The starting design is a 70-residue minibinder that lays its first two helices against a predicted amidophosphoribosyltransferase from Microlunatus. Nobody has measured binding here: all structures and outcomes are computed predictions.

Target: MTAELLLGAVCPGCQAPGFGLCTACRVRLAEPAPHRAVPTPCPSGFPTTYSGGPYDDLLHAVIPAHKERQAWLLTAPLADRLATAVEELIMRTAVDGAPLVLVPVPSTAAAVRRRGRDATAAIAGSAVLRLRRDHDRPLTMIKMLRPVRRLADQSELTESERRRNLAGGYGLRRGLPRLPVGAQLILVDDLVTTGSSLTEACRAVRAAGLSVLGAAVVAATQRRHPSDDRAVRPSGGRVLDRG

Starting binder: SLRGELRDLSAIMKEEIEDMAEEGAPKPEVRIMLKQAKQFYNYAKANFPDDKDLISKFENLIAMAEDMLQ

Co-folded model of the target and the binder:
Amino acid sequence: MTAELLLGAVCPGCQAPGFGLCTACRVRLAEPAPHRAVPTPCPSGFPTTYSGGPYDDLLHAVIPAHKERQAWLLTAPLADRLATAVEELIMRTAVDGAPLVLVPVPSTAAAVRRRGRDATAAIAGSAVLRLRRDHDRPLTMIKMLRPVRRLADQSELTESERRRNLAGGYGLRRGLPRLPVGAQLILVDDLVTTGSSLTEACRAVRAAGLSVLGAAVVAATQRRHPSDDRAVRPSGGRVLDRG
Amino acid sequence: SLRGELRDLSAIMKEEIEDMAEEGAPKPEVRIMLKQAKQFYNYAKANFPDDKDLISKFENLIAMAEDMLQ
């Protein structure tokens, strides 16, 4: 059986017939180097975050295809990119061989019901398998976080927020396994835009008395470079803004 | 490689099926997973017919999902 016999199967990156992401699009996906991601504006409490690369046209096609069309074969190339971000974070934060735990930001309950799986957890699990092959340090994934329902009393959340940490959207799952001694936690997600989800996930973990080493994502929205745009001359003949 | 990617995928799908069983996932969600496990079983048989271990991993996923639907 060839990929042509899987009627309607195409590479989401370039639309060539095939099962999963074609070789050319895999190369394109892997080309960017990991970089520090900082949203603009940056939320207070946003963790140190590295991205596997920009959220470009290829990622605009691949990330939704992985989430929406249940394209399991897109998991590995996305996980490879996530793994490079994890490696960069580890290198920069001077981890001393401590056990590492990847903590995926959860999907909404509605999304999980509709899709029948947690796409971000799948990417994280695949990244763990890849990272274990390349490194001999203890590494695992724990689905530590769950989305919480909004309270019926939105107008009262300010007081409830201070007391119960329920306004922010995430809490800890019950019945979590014991963490390895000295474990360092890394939040993971597929995409960072405003940074709101990672900031809230970080808050929820810290509210439980746990430390967060940082975060890693598959893609981050890119800051527009002013000179790459059809920029109008600013008042007074402005010099190129380098950001 | 594709073979290695399918092997990793089978492990990830197994964890998802185990989570579905533990959480008591609704049967429509289990049916979606079963359909996907069958697709990959057929794909592994077609492309790697001599890799009995890989094929067996997807057979196990099918069996796990079918048990949940009974």

Binder residues L9, M13, M33, Q36 and F40 gather around the target's W72, while the binder's I12 rests against a target helix at A122, G125 and S126. Helix 1 also carries an acidic stripe: E5 pairs with target R26, D8 with R133, E16 and D19 with K143, and E23 with R173.

## Trial 1: position 16

In terms of predicted binding, E to K at position 16 is a big step backward from the start. The glutamate lies against target R117 and forms a salt bridge with K143, whereas the lysine variant cannot be placed reliably on the target. A likely cause is repulsion between the new positive charge and those basic neighbours. E16 stays.

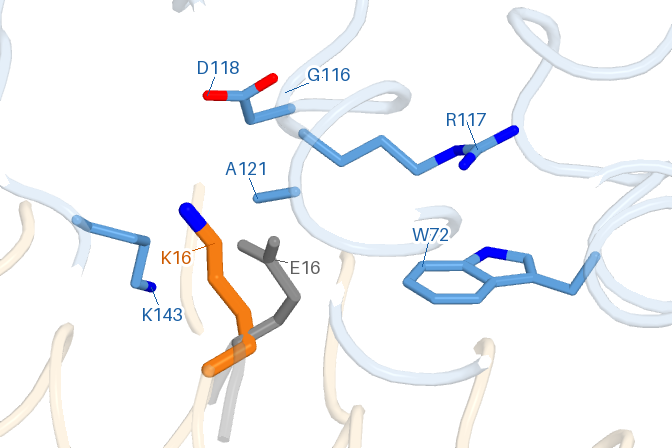
E to K at position 16 near target R117, D118 and K143, with the old side chain gray, the new one orange and target residues blue. Throughout, dashed lines are the polar contacts of just the one model drawn; the discussion ignores those that don't recur across predictions.

## Trial 2: position 9

Engineered into the starting design, the L to K mutation at position 9 sharply loosens modelled binding. Leucine covers part of target W72, and with lysine no convincing complex emerges. Burying a charge where a hydrocarbon meets the indole ring probably costs too much, so L9 is retained.

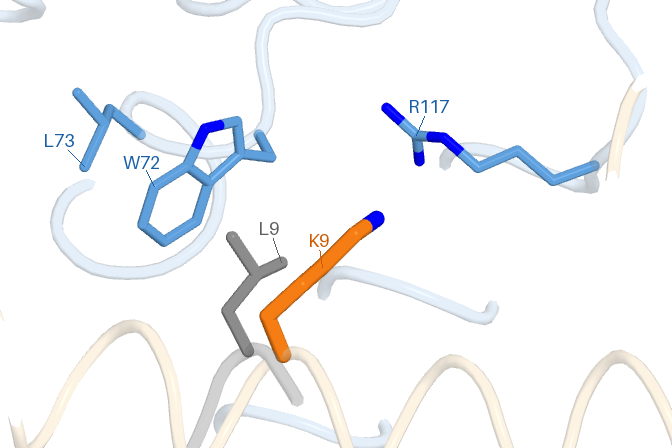
L to K at position 9, beside target W72, L73 and R117.

## Trial 3: position 36

The binder is modified by Q to S at position 36, and its predicted affinity rises. Glutamine presses against target W72 and hydrogen-bonds to it, while serine only grazes Q70 and W72. Elsewhere, binder I12 now reaches target L129. A smaller residue may let the helices settle better, outweighing the contact it gives up. S36 is carried forward.

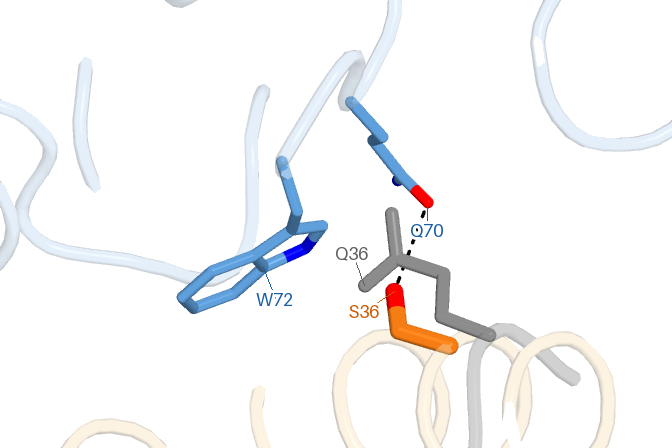
Q to S at position 36, with target Q70 and W72.

## Trial 4: positions 5 and 12

With E to W at position 5 and I to L at position 12, computed binding is far down against the best design so far. E5 normally pairs with target R26 and touches A76, and I12 fits against A122, G125, S126 and L129. The variant has no dependable placement. Tryptophan removes a charge partner and leucine changes the branching at a close fit, so either could be responsible. Neither is kept.

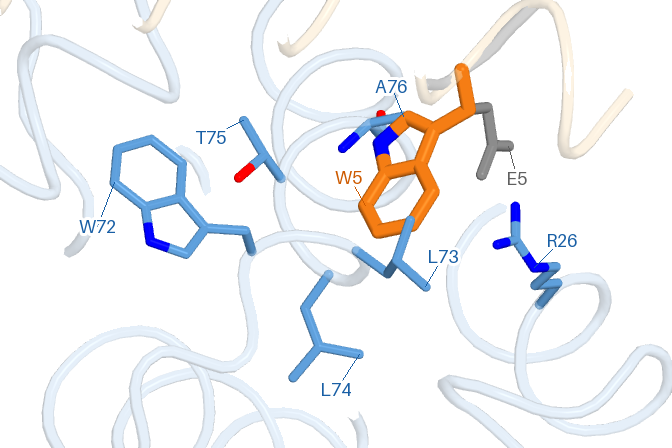
E to W at position 5, laid onto the earlier design's pose near target R26, L73 and A76.

## Trial 5: positions 5 and 13

For predicted binding, E to Q at position 5 with M to Y at position 13 is a large setback, and both are dropped. How this variant docks is uncertain. Glutamine keeps roughly the shape of E5 but cannot form its salt bridge with target R26. Tyrosine puts a rigid ring and a hydroxyl where flexible methionine meets target W72. The trial does not separate these costs.

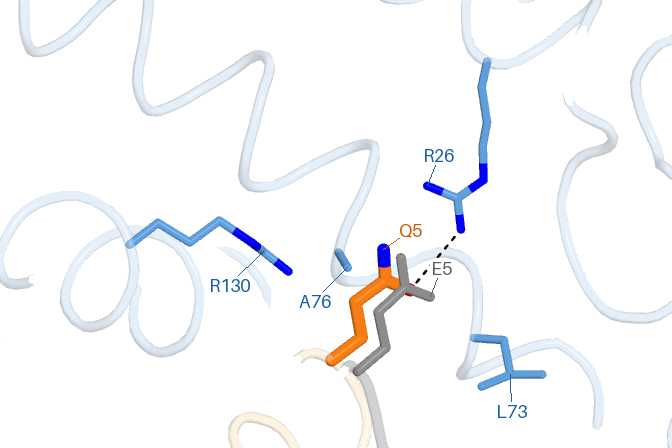
E to Q at position 5, near target R26, L73 and A76.

## Trial 6: positions 12, 13 and 23

Introduced together, I to T at position 12, M to F at position 13 and E to D at position 23 greatly weaken modelled binding, leaving no trustworthy pose. Threonine offers less nonpolar surface to the target helix around G125, phenylalanine changes the shape facing W72, and aspartate shortens the reach toward R173. Any of these might contribute, and none is adopted here.

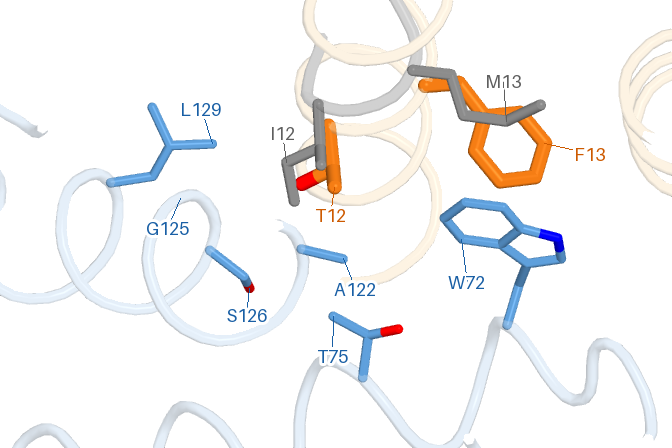
I to T at position 12 and M to F at position 13, with target W72, A122, G125 and S126.

## Trial 7: positions 5, 6 and 39

The binder takes E to A at position 5, L to P at position 6 and Q to S at position 39, and its expected affinity falls steeply. No clear docking geometry remains. L6 and Q39 only brush the target beforehand, but proline lacks the backbone NH that a helix uses for hydrogen bonding, so it could do harm regardless. Alanine also forfeits the salt bridge to target R26. The set is discarded.

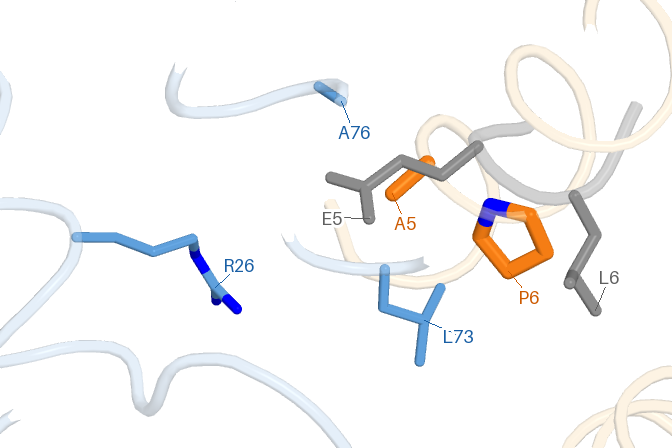
E to A at position 5 and L to P at position 6, near target R26, L73 and A76.

## Trial 8: positions 13 and 29

With M to F at position 13 and E to Q at position 29, predicted binding is up, and both are carried forward. Phenylalanine sits against target W72 as methionine does. Q29 keeps the contact with target G116 and adds R113, and binder Y43 picks up target L73. Against that, I12 loses target L129, and E16 loses a hydrogen bond to the backbone of target D118. Neither mutation can be credited alone.

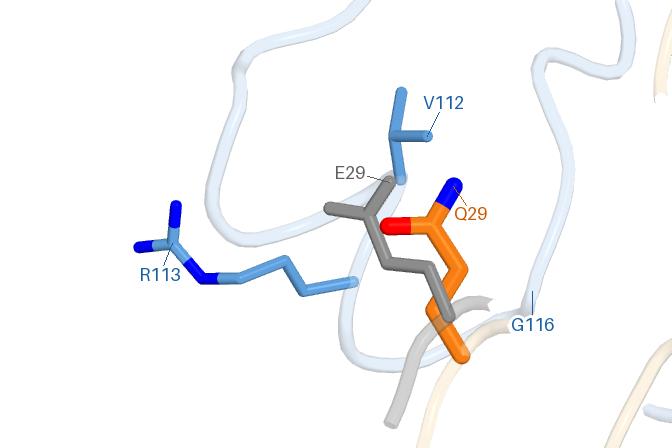
E to Q at position 29, with target V112, R113 and G116.

## Trial 9: positions 11, 13 and 15

In terms of computed binding, combining A to I at position 11, F to M at position 13 and E to D at position 15 improves on the best design so far. Isoleucine lies against target L129, which alanine hardly reaches. Methionine maintains the W72 contact, and D15 gives up a faint touch on target M141.

The binder also regains the I12 contact with L129 and the E16 hydrogen bond to D118, and E16 leans on R117, although Y43 leaves L73. Better coverage of target L129 is a plausible explanation, but it is not isolated. All three mutations stay.

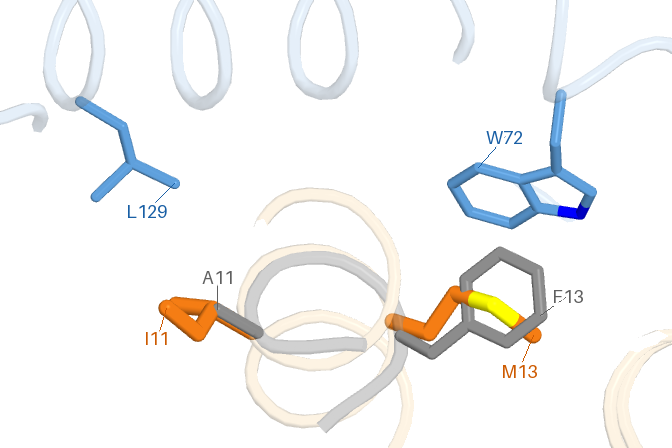
F to M at position 13 and A to I at position 11, with target W72 and L129.

## Trial 10: positions 5 and 11

Built into the best design so far, E to F at position 5 and I to N at position 11 loosen predicted binding severely, and neither is retained. The binder's position becomes uncertain. Both mutations look like chemical mismatches: an uncharged ring replaces the acid facing target R26, and a polar amide replaces the hydrocarbon on target L129.

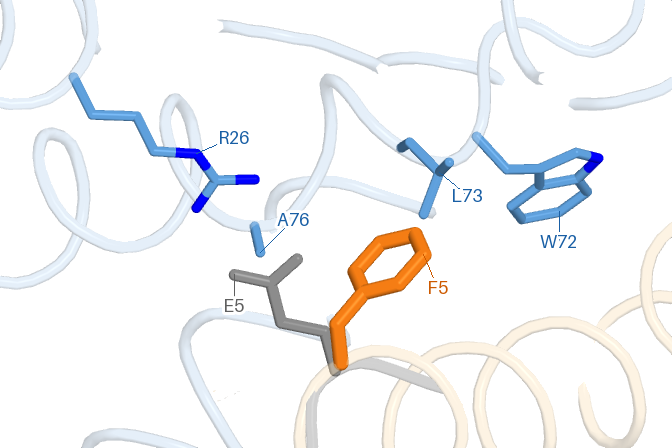
E to F at position 5, laid onto the earlier design's pose near target R26, W72, L73 and A76.

## Trial 11: position 16

The binder is changed by E to Q at position 16, and its modelled affinity rises. Glutamine gives up the salt bridge with target K143 and the contact with R117, but keeps the hydrogen bond to the D118 backbone and now nestles against that residue. Binder I32 and K35 lose contacts with target R69 and Q70, respectively.

A neutral amide is probably easier to bury beside acidic D118 than another carboxylate. Unlike the lysine in trial 1, it also brings no positive charge toward K143. Q16 is carried forward.

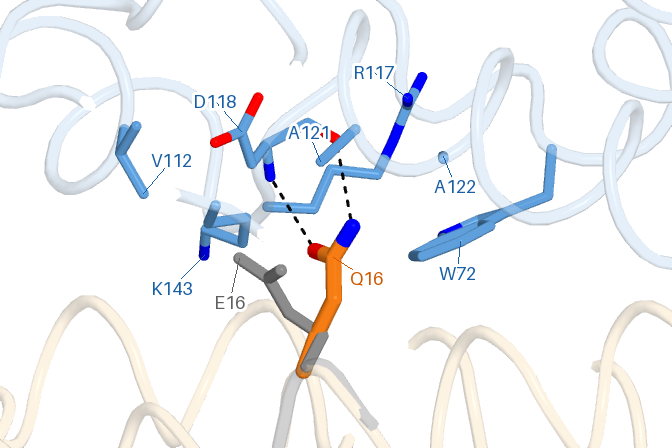
E to Q at position 16, among target R117, D118, A121 and K143.

## Trial 12: positions 38 and 39

With K to R at position 38 and Q to H at position 39, predicted binding is essentially flat. Neither side chain at 38 engages the target consistently. Q39 rests on target L7, whereas histidine just skims M1. This edge of the interface seems tolerant, and K38 and Q39 remain.

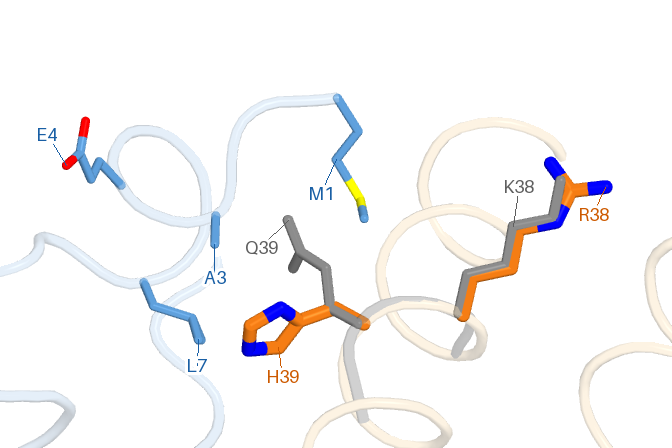
Q to H at position 39 and K to R at position 38, with target M1, E4 and L7.

## Trial 13: position 43

For computed binding, Y to L at position 43 is neither a clear gain nor a clear loss. Both side chains lie against target F19, suggesting that nonpolar surface is enough here and that the ring and hydroxyl are dispensable. The design keeps Y43.

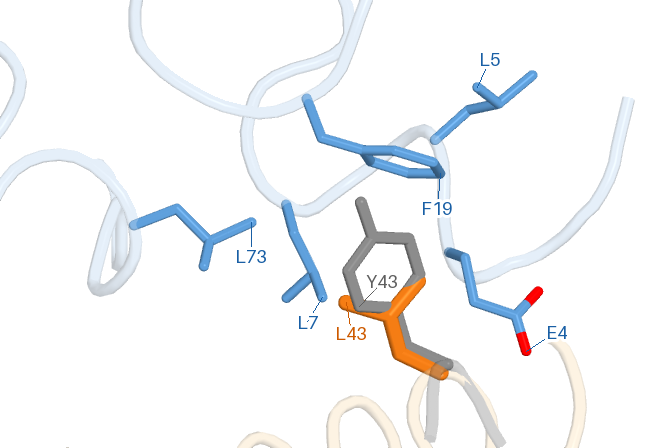
Y to L at position 43, near target L7, F19 and L73.

## Trial 14: position 12

Engineered into the best design so far, the I to D mutation at position 12 drastically loosens predicted binding. Isoleucine spans target A122, G125 and S126, but aspartate holds only A122. Elsewhere, binder Q16 gains target R117, F40 gains L7 and I32 loses R115. The small residues on this target helix leave a shallow surface suited to a hydrophobic side chain, where a carboxylate would likely shed water with little in return. I12 stays.

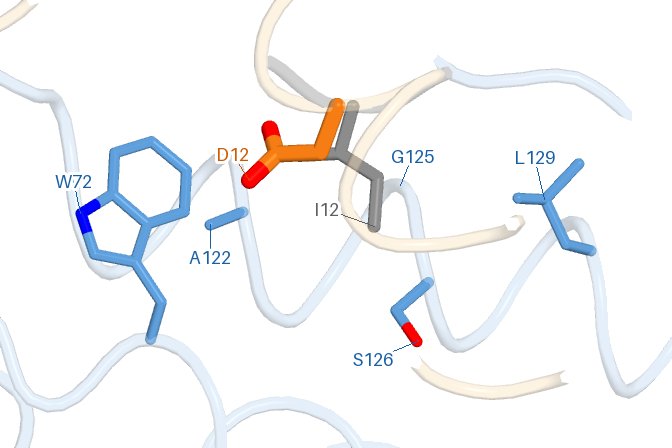
I to D at position 12, facing target A122, G125, S126 and L129.

## Trial 15: position 20

The binder receives M to Q at position 20, and its expected affinity holds about steady. Methionine scarcely meets target G116, while glutamine hydrogen-bonds to its backbone, and binder Q39 adds a contact with target L5. The new bond may simply replace one made with water. M20 is retained.

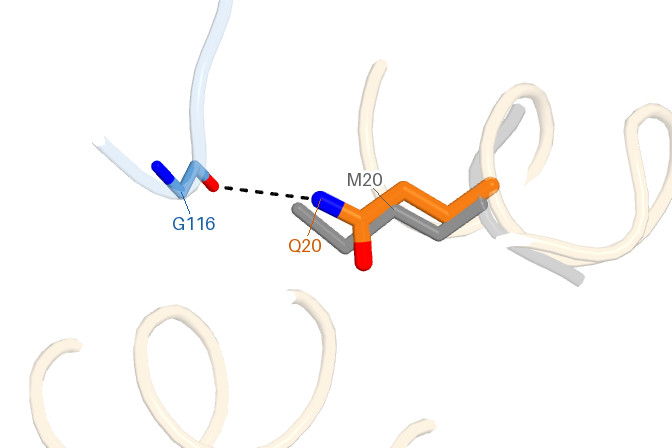
M to Q at position 20, beside target G116.

## Trial 16: positions 8, 12 and 43

With D to P at position 8, I to R at position 12 and Y to Q at position 43, modelled binding is far down, and no reliable complex is found. Proline removes the acid that pairs with target R133 and touches L129, and it may bend helix 1. Arginine brings bulk and charge to the patch around target G125, and glutamine is a more polar partner for target F19. The blame cannot be divided, and all three are dropped.

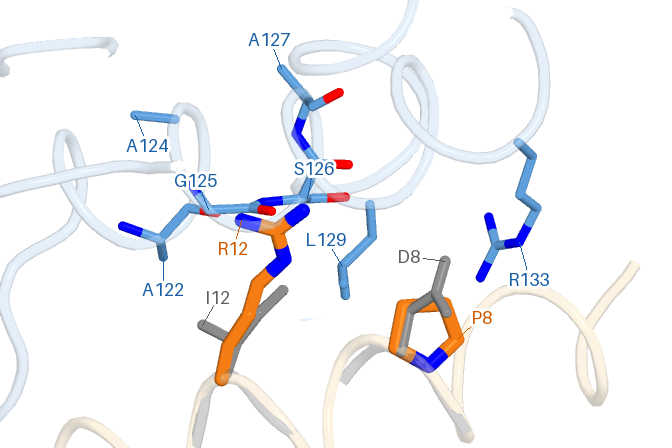
I to R at position 12 and D to P at position 8, laid onto the earlier design's pose near target G125, S126, L129 and R133.

## What the predictions favor

The best design overall comes from trial 11 and is predicted to bind far better than the start. It carries A to I at position 11, E to D at position 15, E to Q at position 16, E to Q at position 29 and Q to S at position 36.

Final binder: SLRGELRDLSIIMKDQIEDMAEEGAPKPQVRIMLKSAKQFYNYAKANFPDDKDLISKFENLIAMAEDMLQ

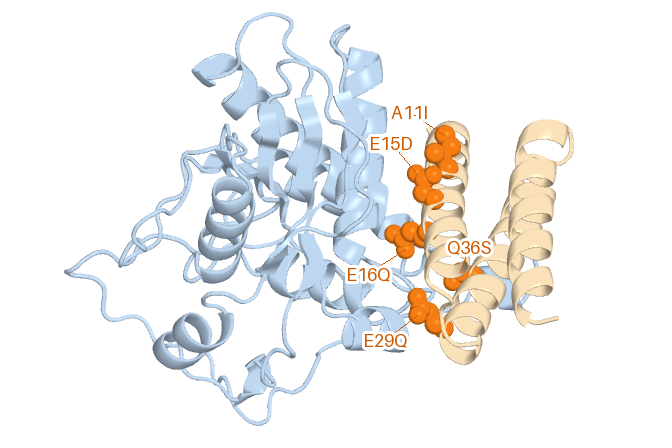
The final complex, with the target pale blue, the binder pale orange and side chains that differ from the start as orange spheres.

The predictions favor a hydrophobic cradle for target W72, built from binder L9, M13, M33 and F40. Beside it, position 36 does better with a small serine, which in the final model hydrogen-bonds to target Q70 and W72. Isoleucine suits position 12, against target A122, G125 and S126, and I11 extends that patch to L129. At position 43, either tyrosine or leucine covers target F19.

Around this core, the favored design keeps acids at 5, 8, 19 and 23, opposite target R26, R133, K143 and R173. Every variant lacking E5 fares far worse, though each carries other mutations too. Position 16 prefers neutral glutamine against target D118, while binder Q29 and I32 cover the target stretch around G116. Positions 20, 38 and 39 tolerate the substitutions tried without gaining from them.

The clearest things to avoid are a charge at 9 or 12 and a positive charge at 16. Proline within helix 1 also looks risky, although it appears only alongside other mutations.